The starting design is an 80-residue minibinder that lays its first two helices against a DUF177 domain-containing protein from Vagococcus, on a surface made largely of loops.

Target sequence: MEQVFIVLQYRIADKKVTTFINYFDERRIFQYDDYFLLDQARIKRLFLNNVAHLASEVTLSPDFLTEEGAEVVAMTIDGDFILANDHQTFVIPKSFMTADIEVFPQAVIDFFVAYEEQTLVSHTLPTYQPHESLVNEAEELPDLDISPVTEEPKKGFLARFFK

Starting binder sequence: SLRIELRQLISELAREMREPILENPRVTDIFKEMRETVDENPDEEKILELIDRLLENRGGVPEEVFEEYKERVREIFREN

Predicted structure:
């Protein structure tokens, strides 16, 4: 199944940012699309450390999370951060320049649905390309070890989302 | 295609380097430069150089991983 968030939007209890974060933490899902890191506690510590060393009026305020009522949700392998409150999602480029922050008027689950649907317009994030995530899963699904088709038991990325 | 294979290689290498990515801002700088290189103009020697820079910042990732990925880069360019 290629459309993780398109399906997840119907399984998540509500659209609150804490519900989103807890869903992945409880299931120990720390990566999506080999591009987004979801280990919220570690990512939040990294974000706060980076922000604490900013000393410019043109960069993100150290108090941004409190001012926006936002949580740190994800980081990309490029070092960009995804933050959200219950109504908005923020894309924070690694530069932390306020002029480059992207604000989306969407709950974080709807933001990721738009990313998967390729309807998200962002200058920081790449276009979702689902065929890049297929190489390791389609021919060697670990959940098929009852079947003689697969040789090694491995859980695919999608299987973790729906357990 | 060359770009598709290189993007997939980058994704797999990022999975290997999850811990350094979370601990070291230089690692994310290198990955960003690698993706930009692949997107703009794939250059074998530049990508191999960037993998060597990841090796310098490997943390607990075994050194053998980086030579393995460098050989995969060489194969991808040879085939295209």
């Amino acid at each position: 199944m290629e459309q993780v968030f398109i399906v997840l939007q119907y399984r998540i209890a509500d659209k609150k940012v804490t519900t989103f974060i807890n869903y992945f933490d409880e299931r120990r899902i720390f990566q999506y699309d080999d591009y987004f890191l979801l280990d919220q506690a570690r990512i939040k510590r990294l974000f706060l450390n980076n922000v604490a060393h900013l000393a410019s009026e043109v960069t993100l305020s150290p108090d941004f999370l409190t001012e926006e009522g936002a949580e740190v949700v994800a980081m990309t392998i490029d070092g960009d951060f995804i933050l959200a409150n219950d109504h908005q999602t923020f894309v924070i480029p690694k530069s932390f320049m306020t002029a480059d922050i992207e604000v989306f008027p969407q709950a974080v689950i709807d933001f990721f649905v738009a990313y998967e649907e390729q309807t998200l317009v962002s200058h920081t994030l790449p276009t979702y390309q689902p065929h890049e995530s297929l190489v390791n899963e389609a021919e060697e699904l670990p959940d098929l070890d009852i079947s003689p088709v697969t040789e090694e038991p491995k859980k695919g990325f999608l299987a973790r989302f729906f357990k | 295609s060359l770009r598709i294979e290189l993007r997939q290689l980058i994704s797999e290498l990022a999975r290997e380097m999850r811990e350094p990515i979370l601990e070291n801002p230089r690692v994310t700088d290198i990955f960003k430069e690698m993706r930009e290189t692949v997107d703009e103009n794939p250059d074998e020697e530049k990508i191999l150089e960037l993998i060597d820079r990841l090796l310098e910042n490997r943390g607990g990732v075994p050194e053998e991983v980086f030579e393995e990925y460098k050989e995969r880069v060489r194969e991808i360019f040879r085939e295209n």

In binder helix 1, A14, I21 and L22 cover a nonpolar patch around target L37 and I77, while E19 and E23 pair with target R42. In helix 2, binder T28 rests on target I77, D78 and G79. All structures and effects described here are computed predictions, untested by experiment. Each variant is compared with the parent sequence, the best design up to that point.

S11N/R18L is predicted to impair binding severely. In the parent sequence, these helix 1 residues touch target D34 and F30, respectively. The variant has no reliable placement on the target, and neither replacement can be blamed alone.

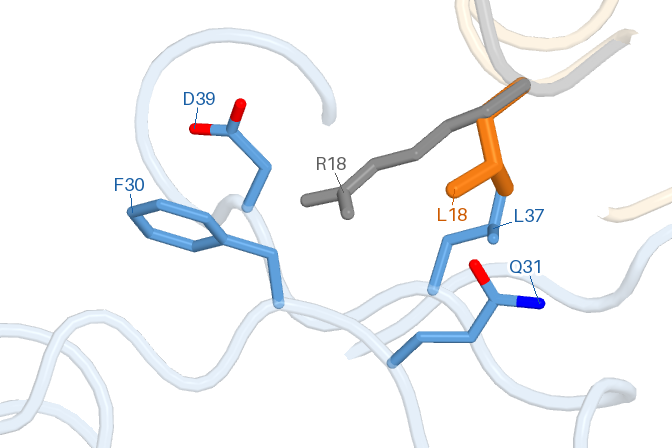
R18L is laid onto the earlier pose near target F30, Q31 and D39, with the old side chain gray, the new one orange and target residues blue. In every panel, a dashed line is a polar contact in that particular model; some don't hold up in repeat predictions, and the text doesn't count them.

R18F/I21V is predicted to impair binding. Valine shortens a side chain that lies against target L37 and I77, which may loosen the fit, but the binder's position is uncertain and phenylalanine could also contribute.

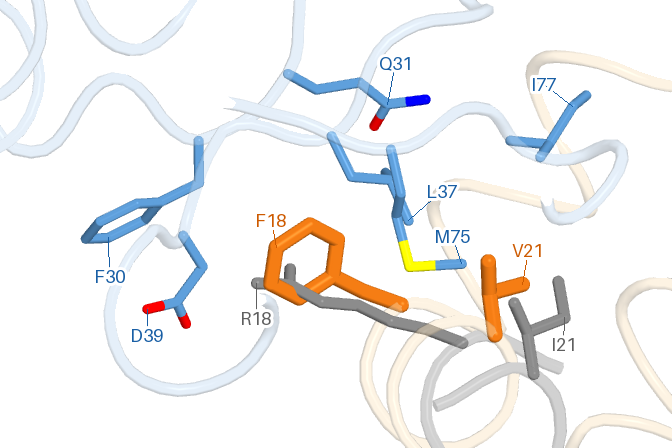
R18F/I21V is shown with target F30, L37 and I77.

R18Y alone leaves predicted binding about the same. The tyrosine leans on target L37 where arginine leaned on target F30, apparently an even trade, and it is not adopted here.

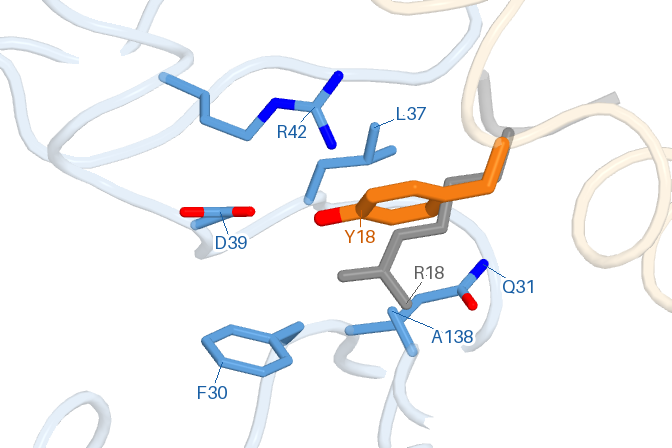
R18Y is shown among target F30, L37 and R42.

For E19M/L22M, the prediction is impaired binding, with no dependable bound arrangement. Methionine cannot reproduce the salt bridge from binder E19 to target R42, and it is more flexible than L22, which lies against target L37 and R42. Either difference could matter.

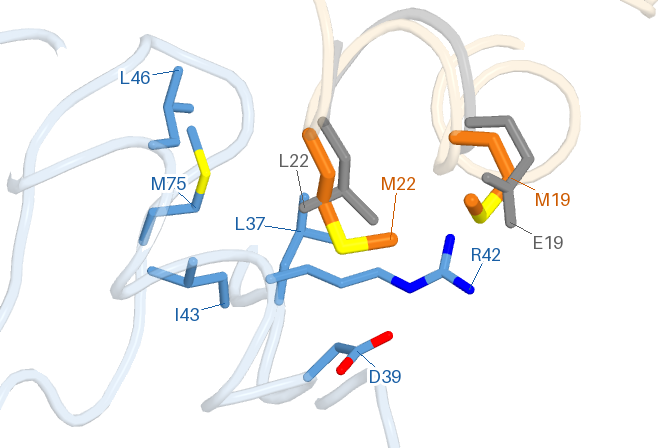
E19M/L22M appears beside target L37, R42 and I43.

The single replacement R18W is predicted to impair binding. The bulky indole may fit poorly where arginine meets target F30, though the variant docks too uncertainly to confirm this.

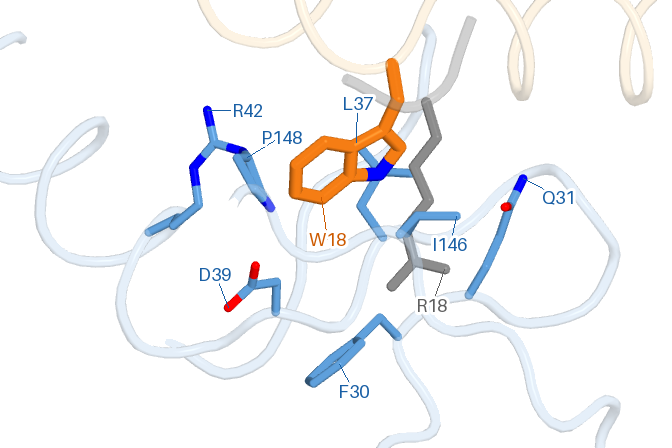
R18W is shown near target F30, Q31 and L37.

With Q8R/R35A, predicted binding is greatly impaired, and no clear placement emerges. Binder Q8 originally touches target V135, while R35 in helix 2 lies against target Y35 and forms a salt bridge with target D78. Losing that reach and charge is a plausible cause, but the pair does not isolate it.

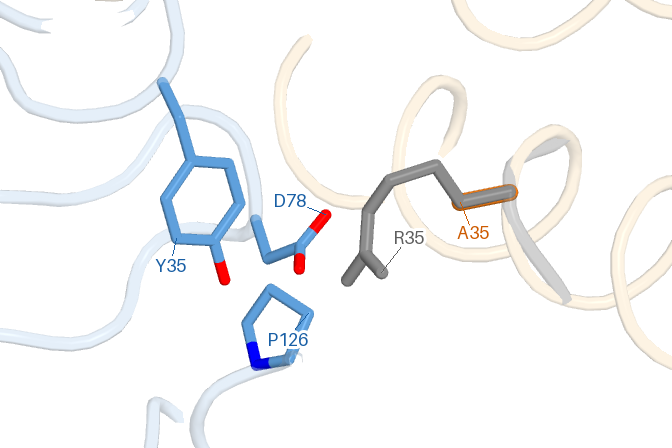
R35A is overlaid on the earlier pose beside target Y35, D78 and P126.

E19R/T28P is predicted to impair binding sharply. With no trustworthy complex, the explanation rests on chemistry. Arginine puts a positive charge opposite target R42, while proline removes the hydroxyl that hydrogen-bonds to target K94 and may distort helix 2.

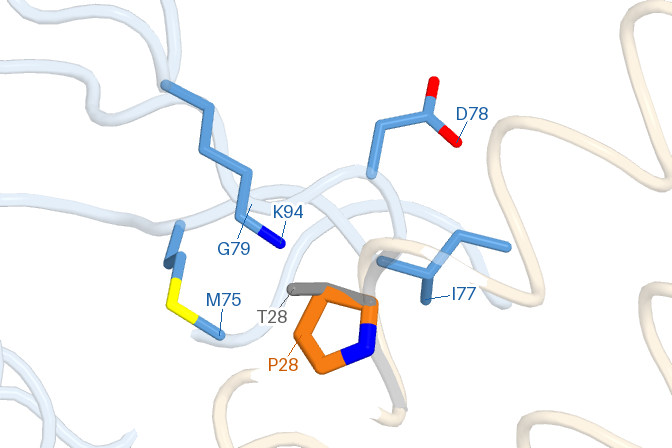
T28P is laid onto the earlier pose near target I77, D78, G79 and K94.

Impaired binding is also predicted for R18A/F31Y. Alanine removes most of the side chain that meets target F30, and tyrosine adds a hydroxyl to a helix 2 ring that only grazes target I77 and D78. How this variant would sit is unresolved.

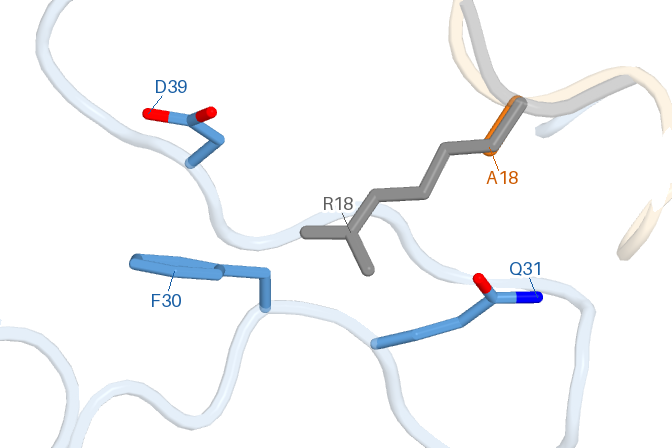
R18A is overlaid on the earlier pose with target F30, Q31 and D39.

S11A/E19Q is predicted to impair binding and yields no settled complex. It removes a hydroxyl beside target D34 and the negative charge facing target R42. Every variant lacking binder E19 fares worse, which suggests the charge is useful, although each carries a second replacement.

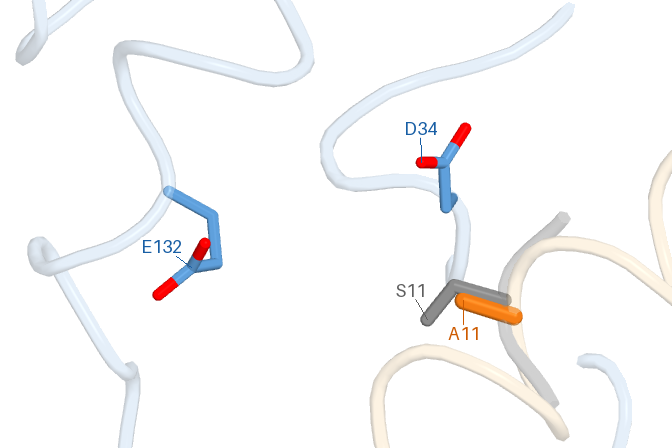
S11A is shown with target D34 and E132.

I4A/Q8E makes little difference to predicted binding. Near the start of helix 1, position 8 exchanges contact with target V135 for a hydrogen bond to target H131, while position 4 has no consistent partner before or after. The starting design remains the parent sequence.

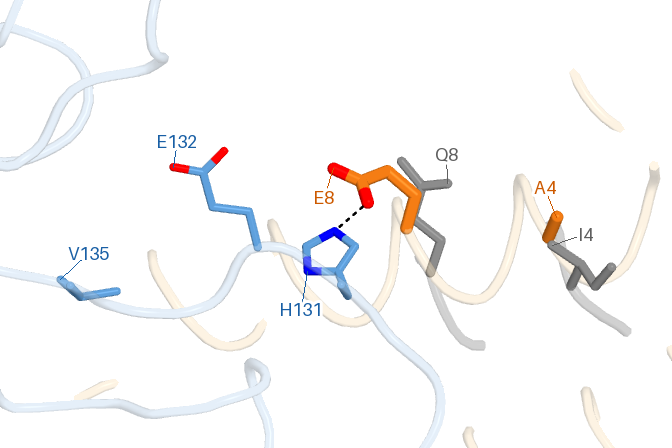
I4A/Q8E appears with target H131, E132 and V135.

S11Q/L22F is predicted to improve binding greatly. Glutamine keeps serine's contact with target D34 and reaches the backbone of target D33 with a hydrogen bond. Phenylalanine keeps leucine's contacts with target L37 and R42 and extends to I43 in a target helix. Both larger side chains seem to use space their predecessors left open, though their shares of the gain cannot be separated.

Elsewhere, binder F31 now meets target I77 and binder R35 meets target P126, while binder I21 loses target L37 and binder E23 loses its salt bridge to target R42. This variant becomes the parent sequence.

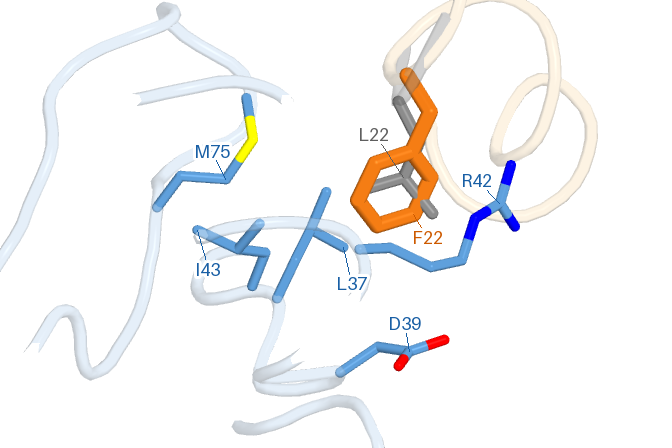
L22F is shown among target L37, R42 and I43.

On this background, R18Y is predicted to improve binding. Binder R18 here hydrogen-bonds to the backbone of target F30 and pairs with target D39, but also sits close to the like charge of target R42. Tyrosine gives up those polar bonds and rests on target Q31 and L37. Better packing and relief of repulsion may outweigh the loss, and since the same replacement was neutral earlier, its value appears to depend on its neighbors. It is carried forward.

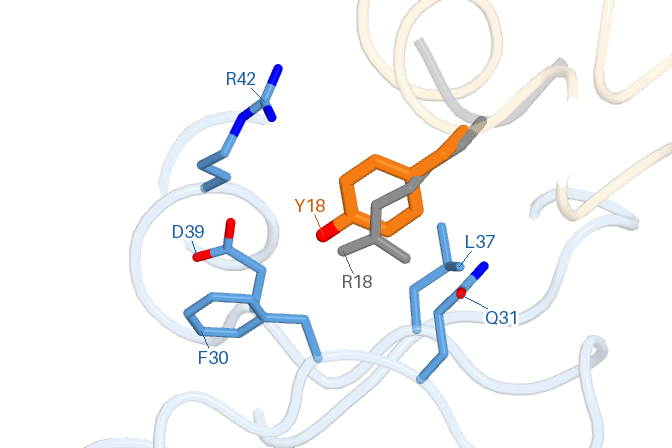
R18Y is shown with target Q31, L37, D39 and R42.

Q8M/T28E is predicted to impair binding heavily, leaving no credible docked position. Binder Q8 touches target L134 in the parent sequence, and T28 fits against the target loop at I77 and D78 while bonding to target K94. Glutamate could crowd that loop and repel target D78, though methionine may contribute too.

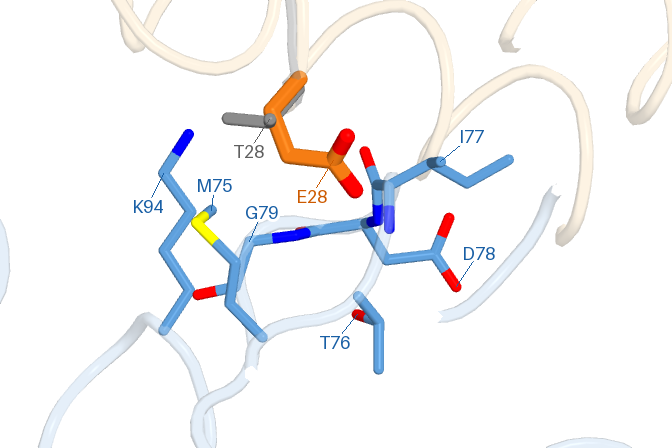
T28E is laid onto the earlier pose near target I77, D78 and K94.

Predicted binding is essentially unchanged by M34L. Neither side chain at this helix 2 position keeps contact with the target. A backbone hydrogen bond appears between binder K32 and target D78 without evident benefit, and the replacement is not kept.

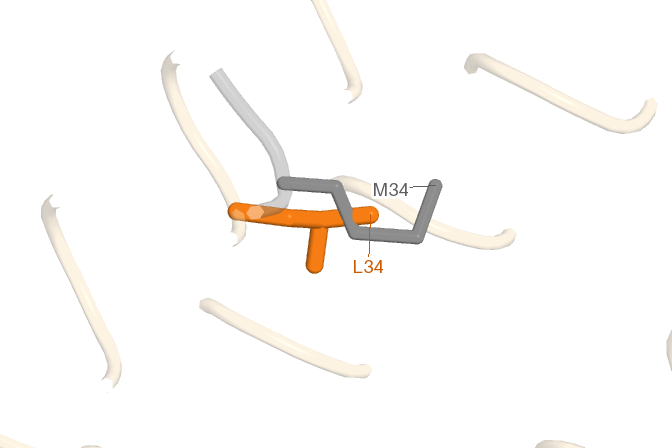
M34L is shown with no target residue close enough to draw.

A large impairment of binding is predicted for R7L/T28K, which cannot be placed reliably. Binder R7 lies along target P126 and Q129 and hydrogen-bonds to the backbone of target T127, a bond leucine's side chain cannot make. Lysine at position 28 brings length and positive charge near target K94. Proline, glutamate and lysine there all accompany large losses, hinting at a site suited to threonine, but none is tested alone.

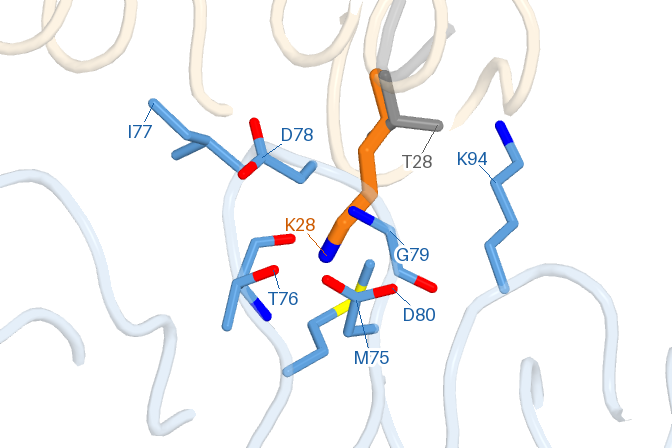
T28K is overlaid on the earlier pose beside target I77, D78, G79 and K94.

F31I is about neutral for predicted binding. Isoleucine still touches target I77, so a ring seems unnecessary there. Binder R35 gains contact with target I77, while binder R7 loses target T127 and Q129, and binder Q11 no longer rests on target D34. The parent sequence keeps F31.

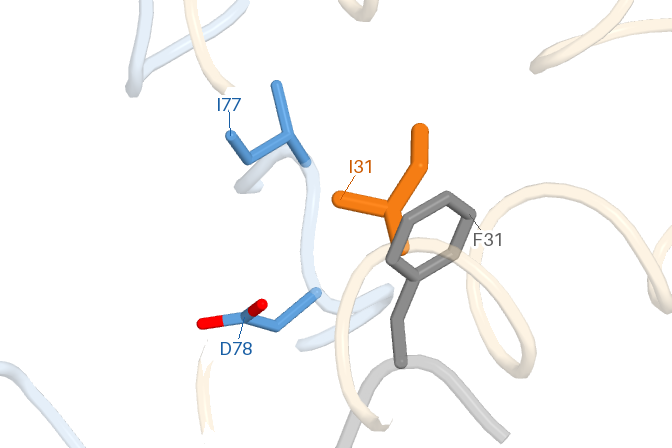
F31I appears beside target I77 and D78.

Q8R/V38A is predicted to improve binding. Where glutamine touched target L134, arginine lies against target H131 and hydrogen-bonds to it. Position 38 in helix 2 has no lasting target contact in either form, so R8 offers the more direct explanation, although an indirect effect of alanine remains possible. The result also points toward R35A as the main problem in Q8R/R35A, albeit on another background. Both Q8R and V38A join the parent sequence.

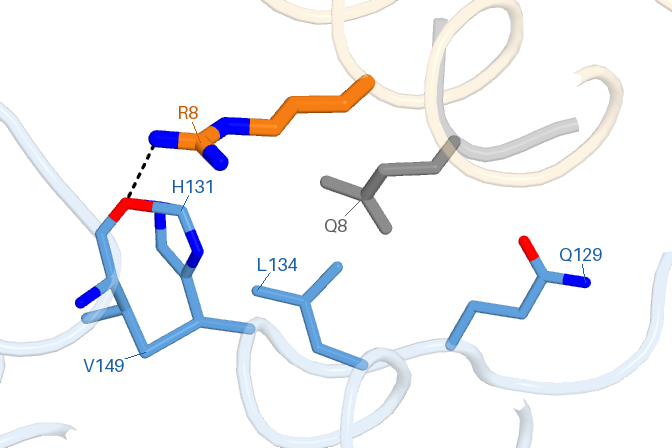
Q8R is shown with target Q129, H131 and L134.

With Q11L/I21T, binding is predicted to be impaired. Leucine touches target D34 and Y35 but cannot supply glutamine's hydrogen bond to the backbone of target D33. Threonine, smaller and more polar than the isoleucine covering target L37 and I77, only brushes target L37, L46 and M75. Binder R7 also loses its bond to target T127, and binder R8 and R15 lose packing against target H131 and D34, suggesting a looser helix 1. The variant is dropped.

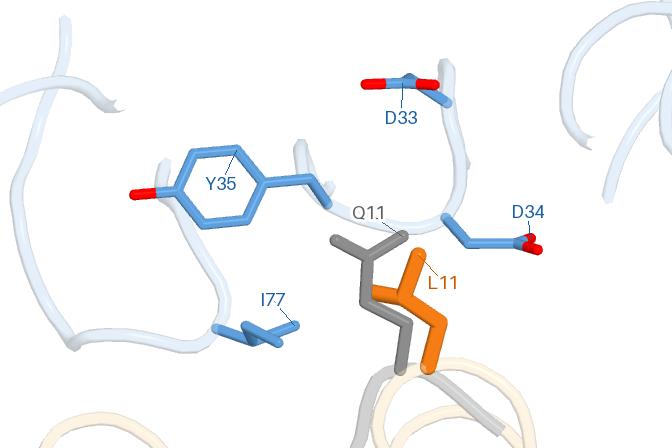
Q11L is shown near target D33, D34 and Y35.

The best design overall carries Q8R/S11Q/R18Y/L22F/V38A. It is predicted to bind far better than the starting design, with a confidently modelled interface.

Final binder sequence: SLRIELRRLIQELAREMYEPIFENPRVTDIFKEMRETADENPDEEKILELIDRLLENRGGVPEEVFEEYKERVREIFREN

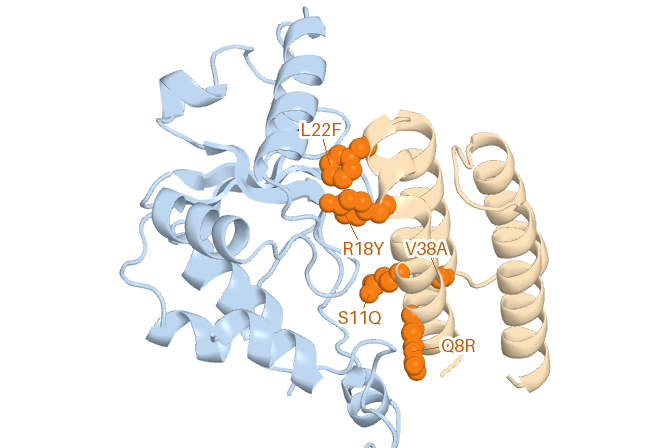
The final complex shows the target in pale blue and the binder in pale orange, with side chains that differ from the start as orange spheres.

Against this target, the predictions favor a nonpolar and aromatic center on helix 1: binder A14 and I21 over target I77, and binder Y18, I21 and F22 around target L37, with F22 reaching target I43. Tyrosine at position 18 helps only once Q11 and F22 are present. Around that center they favor long polar side chains, with binder R7 and Q11 bonding to the target backbone and binder R8 meeting target H131. Charges are complementary, with binder R15, E19, D29 and R35 facing target D34, R42, K94 and D78, respectively. Position 28 appears best left as a compact, hydrogen-bonding threonine, while position 31 tolerates isoleucine and position 34 leucine.

The predictions disfavor tryptophan at binder position 18. On the less certain evidence of paired replacements, they also argue against proline or long charged side chains at 28, removing the charge at 19 or 35, shrinking I21, and putting leucine in place of R7 or Q11.